# Fitting a minibinder to the helix and strand of PhzB2

How can a small protein grip a surface that mixes oily patches, charges of both signs and exposed backbone? Burying nonpolar groups is favorable, but each polar group stripped of water needs a new partner. This site on phenazine biosynthesis protein PhzB2, from Pseudomonas aeruginosa, poses that problem across a helix and a neighboring strand.

Target sequence: MLDNAIPQGFEDAVELRRKNRETVVKYMNTKGQDRLRRHELFVEDGCGGLWTTDTGSPIVIRGKDKLAEHAVWSLKCFPDWEWYNIKVFETDDPNHFWVECDGHGKILFPGYPEGYYENHFLHSFELDDGKIKRNREFMNVFQQLRALSIPVPQIKREGIPT

Starting 80-residue minibinder: SDKVYDFASKLLLFVMRAYNSGEINSSEALSILEFLIKFLEKEIKNSDEFDVSDLKYLLRYAKEYYKFVKAQYEKEEEER

Backbone model:
Amino acid sequence: MLDNAIPQGFEDAVELRRKNRETVVKYMNTKGQDRLRRHELFVEDGCGGLWTTDTGSPIVIRGKDKLAEHAVWSLKCFPDWEWYNIKVFETDDPNHFWVECDGHGKILFPGYPEGYYENHFLHSFELDDGKIKRNREFMNVFQQLRALSIPVPQIKREGIPT
Amino acid sequence: SDKVYDFASKLLLFVMRAYNSGEINSSEALSILEFLIKFLEKEIKNSDEFDVSDLKYLLRYAKEYYKFVKAQYEKEEEER
């Protein structure tokens, strides 16, 4: 009989990190029509959305059913969207991950000309036993405004050390 | 890469489960952990990627578990 002063805590933590990491990777690699099922990666009352907006207030989609509805809209607005250069960062919390990535594709918002949108992103993931509780997207809003043909004035930089 | 992480995490889980259940002894577990630790250190050192945090966490767990098993091994040697 072994005297186990540890190891259930370590085994559980490694298994949880592995399960959660698998979900984060699957989320980031979901493409095309598979995006219609991406809500399945969330807990029932999970949420996701965009934290960096032109209004300064997050756009949050709450609940698995609403995430499924949003995916239909997202496919229309971003029909060929792809993430790339995906880098997954673990934290000391097994339930908290960050991702750095890039993304590109068409942007087809009603009332705007067709655009080509590309950006640099951070995604936060908070998970519960392999399912997403909250996904937060952070990006440069000016890139999206430019992609929609919305004028974005430049900051004058004369006299600023660079 | 995902393949390196999948291999290392599965091996770590295997050795922990096998030792805790008594399917392998302390000497056998130490041998597997020593290989795993060297493997992870090599993969981290040789990586072109900016982030190997997943492998670094596995390495931390592997080293701490090695210390635990090493202590058990030493107790067993004292009892001979």

Binder helix 1 lies against the target helix, which carries nonpolar Phe10 and Val14 among glutamates and arginines. Binder helix 3 spans that helix and the target strand from Lys87 to Glu90. All structures and binding outcomes here come from computation, and none has been measured. Each trial applies changes to the current lead, the best design so far.

## 1. What does p.Ser53His/p.Tyr61Glu/p.Phe68Tyr do?

Prediction: Computed binding goes up, and all three helix 3 changes carry forward. His53 keeps serine's hydrogen bond to the target's Glu90 backbone and adds packing against Phe89. Glu61 trades much of tyrosine's packing for salt bridges to target Arg17 and Arg18, while Tyr68 touches target Ile6 but no longer Pro7. Better charge matching may contribute, though no change is isolated.

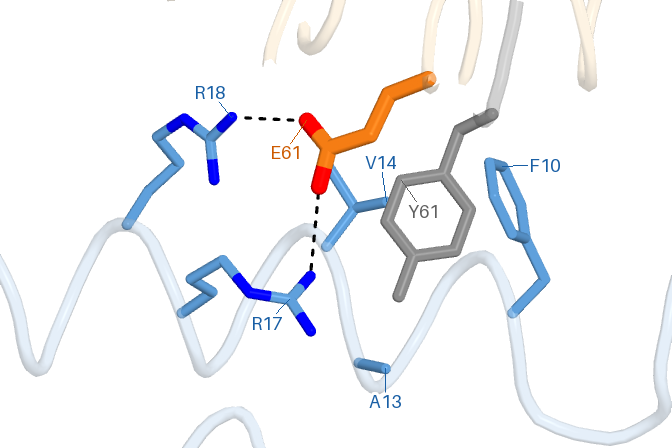
The p.Tyr61Glu change, with the old side chain gray, the new one orange, and target residues including Phe10, Val14, Arg17 and Arg18 blue. Throughout, dashed lines are the polar contacts of just the one model drawn; the text goes by what most predictions agree on, which may be fewer bonds.

## 2. How does p.Ser1Asn/p.His53Asn/p.Tyr57Ile/p.Glu64Asp fare?

Prediction: This set is predicted to impair binding and is dropped. Lacking tyrosine's hydroxyl, Ile57 loses hydrogen bonds to target Arg17, Asp92 and the Thr91 backbone, a possible cost in this setting. The binder's Asn53 and Asp64 preserve their predecessors' contacts, and its Asn1 has no lasting partner.

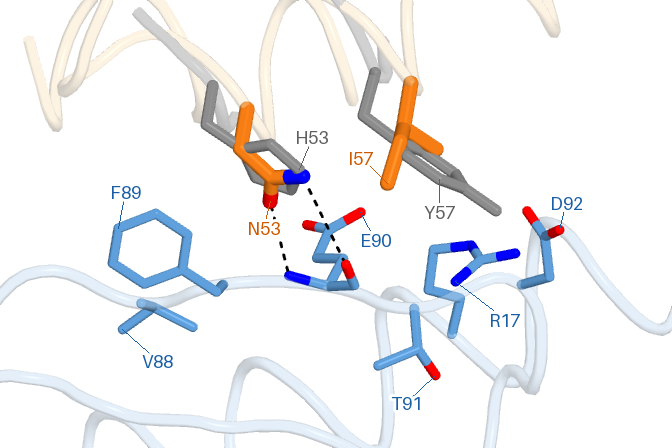
The p.Tyr57Ile/p.His53Asn changes beside target Arg17 and Val88 through Asp92.

## 3. What follows from p.Ser9Ile/p.Phe50Thr/p.Val52Ala/p.Asp54Asn?

Prediction: Computed binding rises sharply, making this the current lead. On helix 1, Ser9 only grazed target Arg18, whereas Ile9 lays a branched hydrocarbon against both Val14 and Arg18. On helix 3, Thr50 rests on target Lys87 and Phe89, where phenylalanine just brushed Lys87. Binder Ala52 stays out of contact.

Asn54 gives up aspartate's salt bridge to target Arg21 and hydrogen-bonds to the backbone of Val88 and Glu90. An amide can both donate and accept hydrogen bonds, which plausibly suits an exposed strand. The whole binder also shifts, so the gain cannot be assigned to one change.

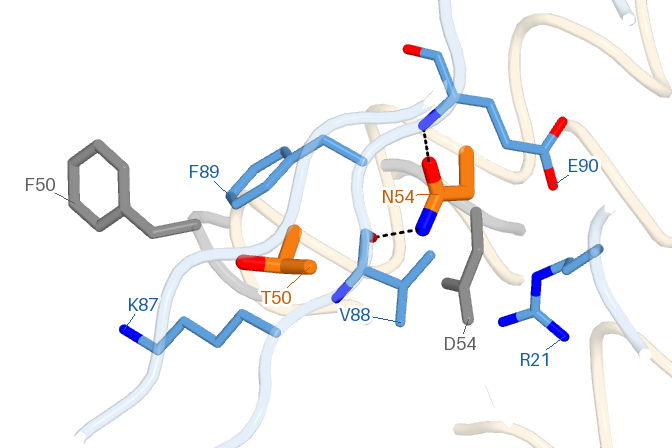
The p.Asp54Asn/p.Phe50Thr changes with target Arg21 and Lys87 through Glu90.

## 4. What happens with p.Asp2Glu/p.Leu40Met/p.Lys63Arg?

Prediction: Computed binding holds about level, so the current lead stays. Glu2, one carbon longer than aspartate, makes the same salt bridge to target Arg21. Binder positions 40 and 63 have no steady target contact before or after.

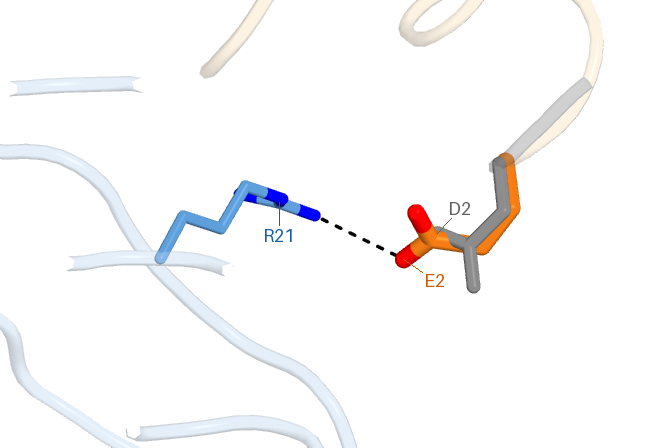
The p.Asp2Glu change next to target Arg21.

## 5. What does p.Glu49Pro/p.Tyr57Ile/p.Glu64Asp/p.Arg80Gln do?

Prediction: Computed binding goes down, and nothing is kept. The smaller Ile57 retains target Glu90 and Thr91 but lets go of Arg17 and Asp92, and binder Asn20 loses target Pro7. Asp64 still meets target Phe10. Binder Pro49 and Gln80 make no steady contact, although proline might disturb helix 3.

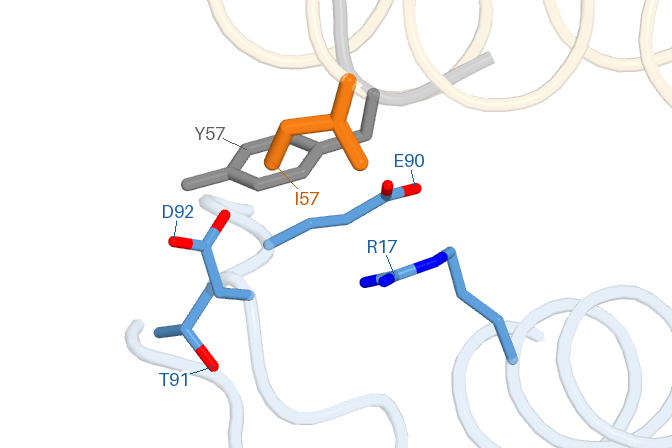
The p.Tyr57Ile change among target Arg17, Glu90, Thr91 and Asp92.

## 6. How does p.Asp2Glu/p.Lys38Ser/p.Tyr57Ile compare?

Prediction: Binding is predicted to stay much the same, and the current lead stands. Ile57 sheds the same contacts as in trial 5, while binder Glu61 pairs with target Arg17. Glu2 keeps its salt bridge, and binder Ser38 lies outside the interface. Losing this tyrosine therefore seems tolerable.

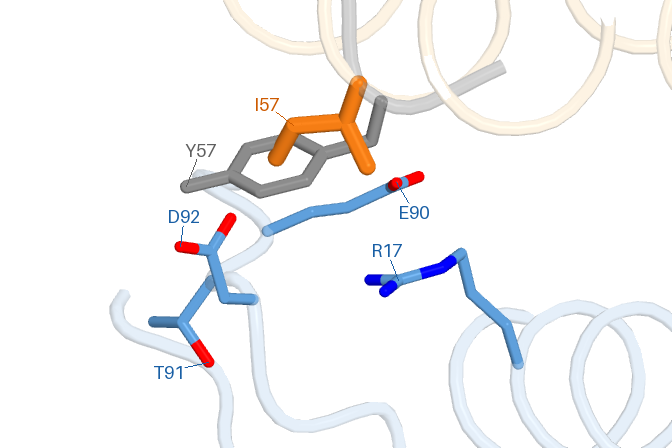
Target Arg17, Glu90, Thr91 and Asp92 around p.Tyr57Ile.

## 7. What comes of p.Asp2Glu/p.Asn25Thr/p.Tyr57Ile/p.Glu64Asp?

Prediction: Computed binding hardly moves, and the set is left behind. Ile57 keeps three of tyrosine's target neighbors but loses Asp92, and the shorter Asp64 only skims target Phe10. Binder Thr25 sits in a loop without target contact. Trials 2 and 5 shared the changes at 57 and 64, so that pair alone does not explain their declines.

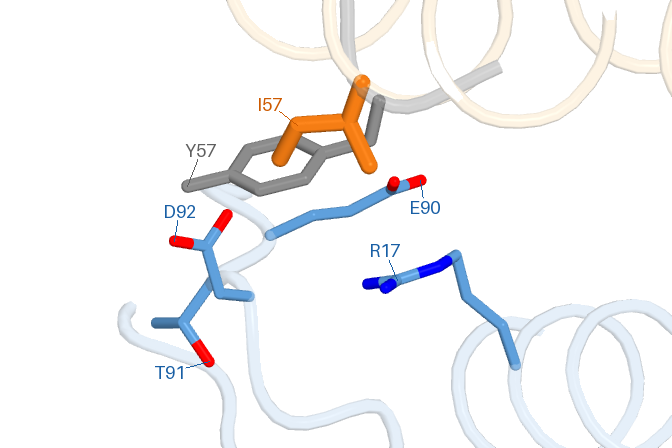
A view of p.Tyr57Ile with target Arg17 and Glu90 through Asp92.

## 8. What is the effect of p.Thr50Val/p.Tyr57Ile/p.Lys63Glu/p.Tyr68Trp?

Prediction: Computed binding is essentially unchanged, as is the current lead. Val50, shaped like threonine, keeps target Lys87 and Phe89. The larger Trp68 retains target Pro7 and Phe10 and adds a hydrogen bond to the Asn4 backbone, but binder Arg60 loses its salt bridge to target Asp92. Gains and losses may cancel.

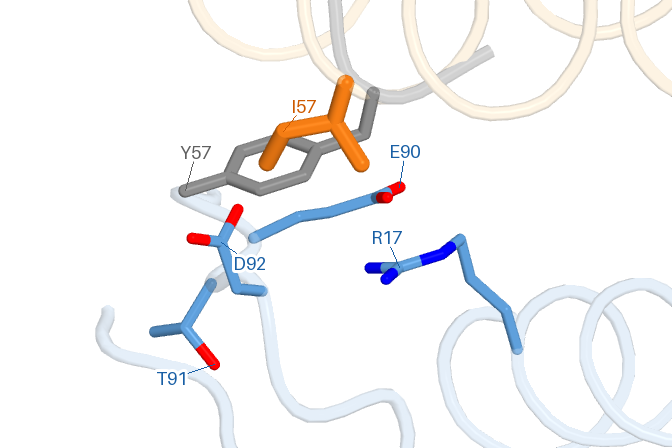
The p.Tyr57Ile change near target Arg17, Glu90, Thr91 and Asp92.

## 9. How does p.Asn20Ser/p.Asn54Tyr/p.Tyr65Ile fare?

Prediction: These changes are predicted to impair binding severely and are discarded. Previously, binder Asn20 hydrogen-bonded to target Pro7 and Glu11, Asn54 held the target strand, and Tyr65 leaned on target Phe10. Removing both amides and a ring may cost too many anchors, but no reliable bound structure emerges to show which matters.

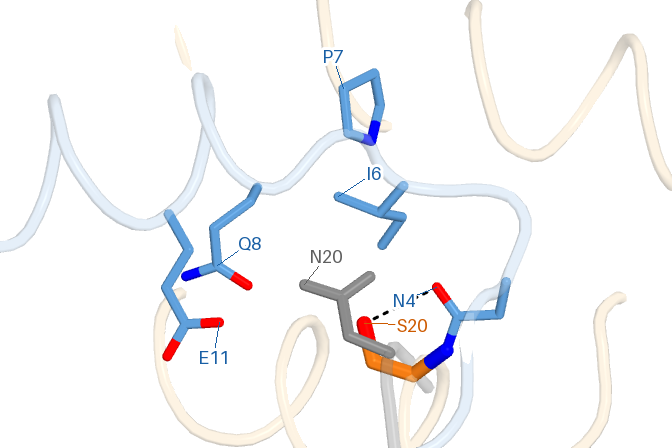
The p.Asn20Ser change with target residues including Pro7, Gln8 and Glu11.

## 10. What happens with p.Thr50Ile/p.Tyr57Ile/p.Glu64Asp/p.Tyr68Trp?

Prediction: Computed binding falls, so the current lead remains. The binder's Ile50, Asp64 and Trp68 all keep the earlier packing partners. Ile57 loses target Asp92, as it did in neutral trials, and new salt bridges appear elsewhere. The contacts do not explain this decline.

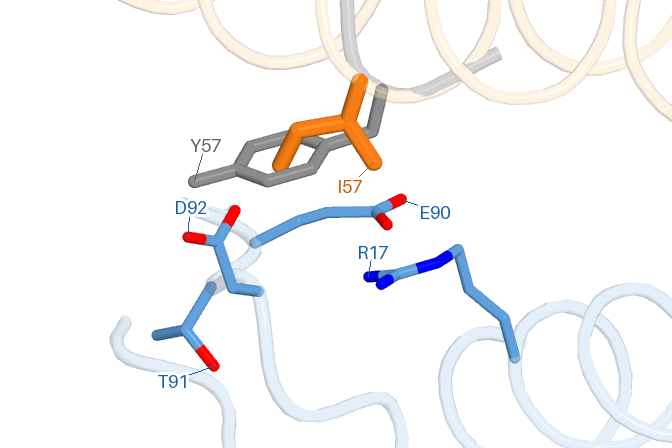
Target Arg17 and Glu90 through Asp92 beside p.Tyr57Ile.

## 11. What follows from p.Ile9Thr/p.His53Gln/p.Tyr57Ile/p.Arg80Gln?

Prediction: Computed binding drops steeply, and the set is rejected. The smaller, more polar Thr9 keeps target Arg18 but loses Val14. Gln53 scarcely reaches target Phe89 and lacks histidine's hydrogen bond to the Glu90 backbone. Since Ile57 has been tolerated before, loosening the hold at binder positions 9 and 53 is the likelier cause.

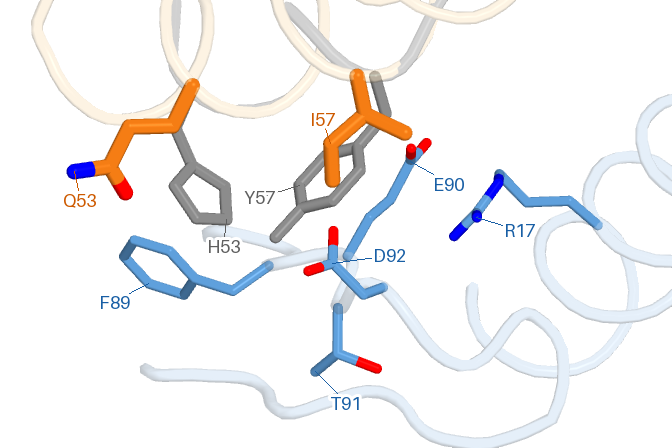
The p.Tyr57Ile/p.His53Gln changes with target Arg17 and Phe89 through Asp92.

## 12. What does p.Ser1Asn/p.Thr50Ile/p.Tyr57Ile/p.Glu61Tyr do?

Prediction: The combination is predicted to impair binding and is not retained. Restored Tyr61 packs against target Phe10, Val14 and Arg17 and hydrogen-bonds to that arginine, but cannot offset its charge. Ile50 loses target Lys87, and binder Asn20 releases target Pro7. The added aromatic packing apparently does not cover the costs.

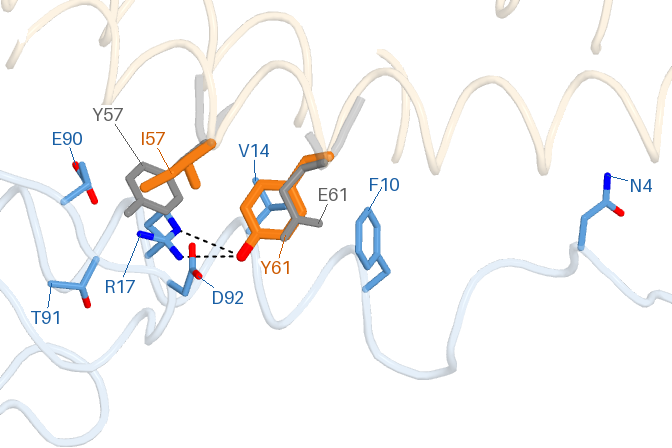
The p.Tyr57Ile/p.Glu61Tyr changes with target residues including Phe10, Val14, Arg17 and Glu90.

## 13. How does p.Glu23Lys/p.Tyr57Ile/p.Glu78Ala/p.Arg80Gln compare?

Prediction: This set is predicted to improve binding slightly, and all four changes join the current lead. Ile57 lies against target Arg17, Glu90 and Thr91, giving up Asp92, while binder Glu61 gains a salt bridge to target Arg17. Neutral trials showed that exchange too, and binder positions 23, 78 and 80 make no steady contact, so the contacts leave the small gain unexplained.

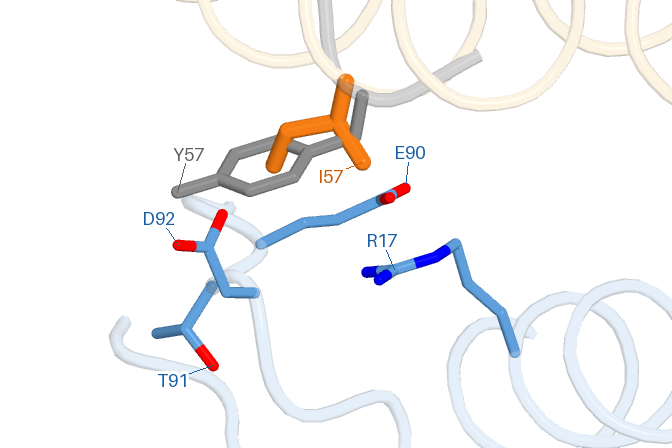
The p.Tyr57Ile change alongside target Arg17, Glu90, Thr91 and Asp92.

## 14. What comes of p.Lys42Glu/p.Asn46Lys/p.Ala71Glu?

Prediction: Computed binding stays roughly flat, and the changes are set aside. Binder positions 42 and 46 on helix 2 and 71 on helix 3 do not engage the target in either form, which probably explains why their charges matter little.

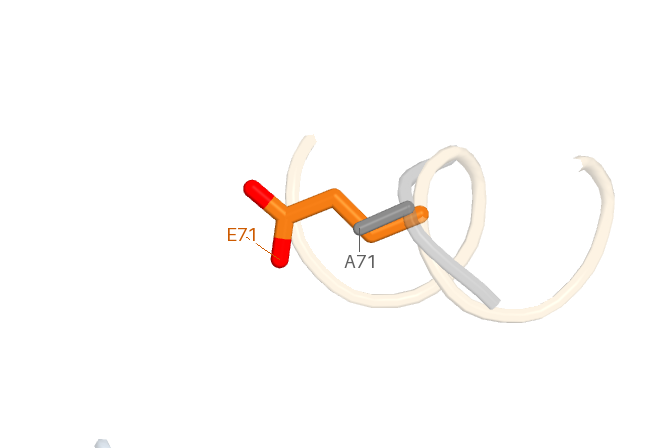
The p.Ala71Glu change, with no target residue near enough to draw.

## 15. What is the effect of p.Asn54Asp/p.Glu61Gln/p.Tyr68Thr?

Prediction: Computed binding goes far down, leaving the current lead in place. Asp54 lacks the hydrogen-bond donor that asparagine offered the target strand. Gln61 removes the charge that paired with target Arg17, and Thr68 removes the ring that covered target Pro7 and Phe10. Any of these could contribute, but the binder's placement is too uncertain to read new contacts.

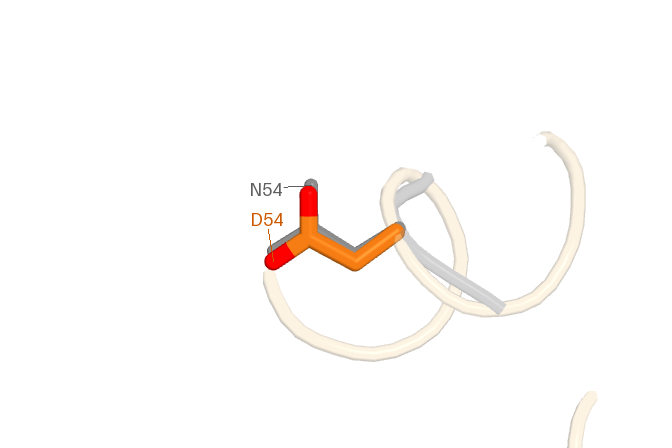
The p.Asn54Asp change, with the old binder overlaid on the new pose and no target residue near enough to draw.

## 16. How does p.Asn54Asp/p.Ile57Leu/p.Arg60Lys/p.Tyr68Ala fare?

Prediction: A large fall in computed binding rules this set out. Asp54 recovers the salt bridge to target Arg21, but loses the Val88 backbone bond and brings negative charge close to Glu90. Leu57 touches only target Glu90, Lys60 loses arginine's bridge to target Asp92, and Ala68 no longer reaches target Pro7. Repulsion and thinner packing probably add up.

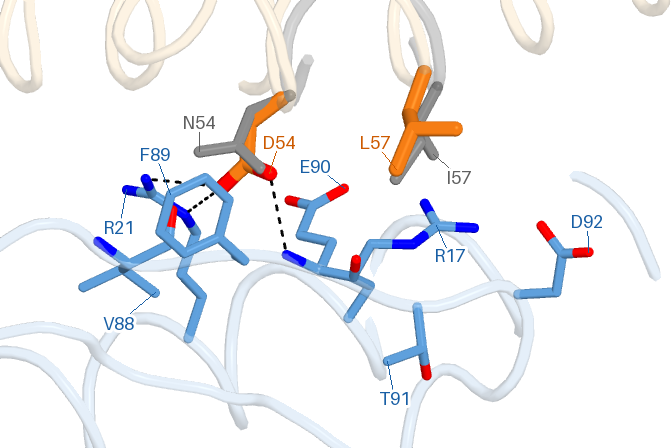
The p.Asn54Asp/p.Ile57Leu changes with target Arg17, Arg21 and Val88 through Asp92.

## 17. What happens with p.Arg17Tyr/p.Asn20Met/p.Asn54Leu?

Prediction: The trio is predicted to impair binding greatly and is dropped. In the current lead, the binder's own Arg17 bridges target Glu11 and Glu15, and both asparagines bond to target backbone. Tyrosine lacks the charge, and methionine and leucine lack the amides. Lost polar pairing is a plausible cause, though there is no dependable model of this complex.

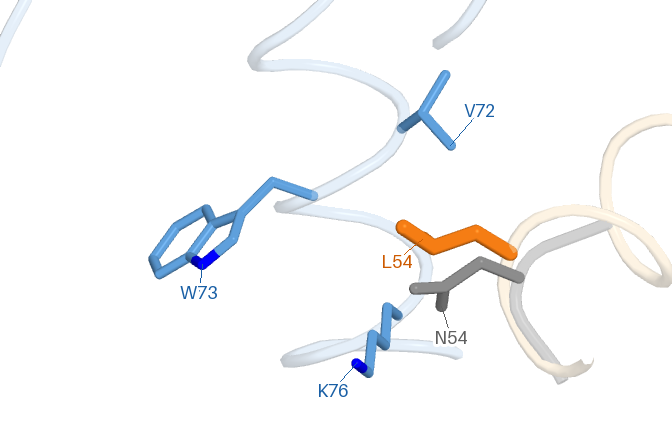
The p.Asn54Leu change, with the old binder overlaid on the new pose, near target Val72, Trp73 and Lys76.

## 18. What does p.Tyr5Lys/p.Thr50Tyr/p.Tyr65Glu/p.Tyr68Glu do?

Prediction: Computed binding plunges, and the current lead is kept. Lys5 swaps tyrosine's packing for a salt bridge to target Glu90, but sits near the target's positive Arg21. Glu65 and Glu68 put carboxylates where rings met target Phe10, likely a poor match for that oily surface. Tyr50 adds a hydrogen bond to the target's Val88 backbone without rescuing the set.

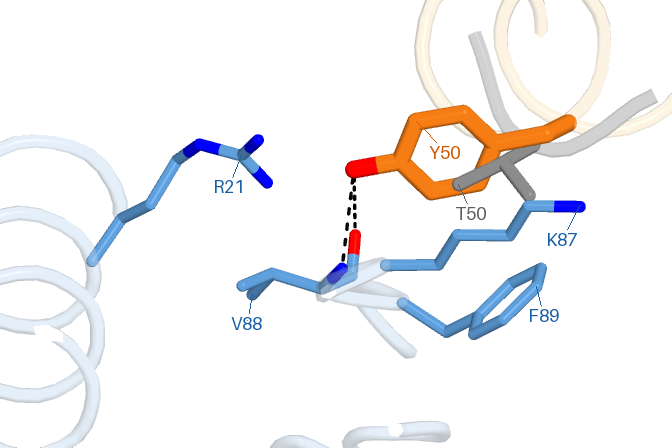
The p.Thr50Tyr change with target Arg21, Lys87, Val88 and Phe89.

## What this target wants from a binder

The best design comes from trial 13 and carries the changes of trials 1, 3 and 13. Its predicted binding is far better than that of the starting design, and its interface is modelled with confidence.

Final sequence: SDKVYDFAIKLLLFVMRAYNSGKINSSEALSILEFLIKFLEKEIKNSDETDAHNLKILLREAKEYYKYVKAQYEKEEAEQ

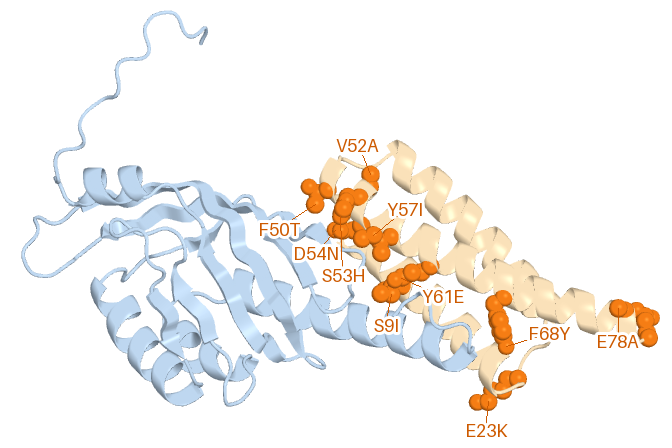
The final complex, with the target pale blue, the binder pale orange and side chains that differ from the start as orange spheres.

The predictions favor nonpolar cover for the target's Pro7, Phe10 and Val14, supplied by aliphatic side chains at binder positions 9, 12, 13 and 16 and aromatic rings at 65 and 68. They also favor hydrogen bonds to target backbone, from binder Asn54 and His53 along the strand and Asn20 at the start of the target helix. Binder Tyr5 and a compact Thr50 or Val50 add packing, while position 57 accepts tyrosine or isoleucine.

Around these, the favored design matches charges: binder Asp2 with target Arg21, binder Arg17 with target Glu11 and Glu15, binder Arg60 with target Asp92, and binder Glu61 with target Arg17.

The predictions disfavor combinations that replace binder Asn54, weaken positions 9 and 53 together, or exchange the rings at 65 and 68 for smaller or acidic side chains. Because every trial changes several residues, these preferences are inferred from groups of changes, and what they most consistently favor is keeping the nonpolar cover and the backbone hydrogen bonds together.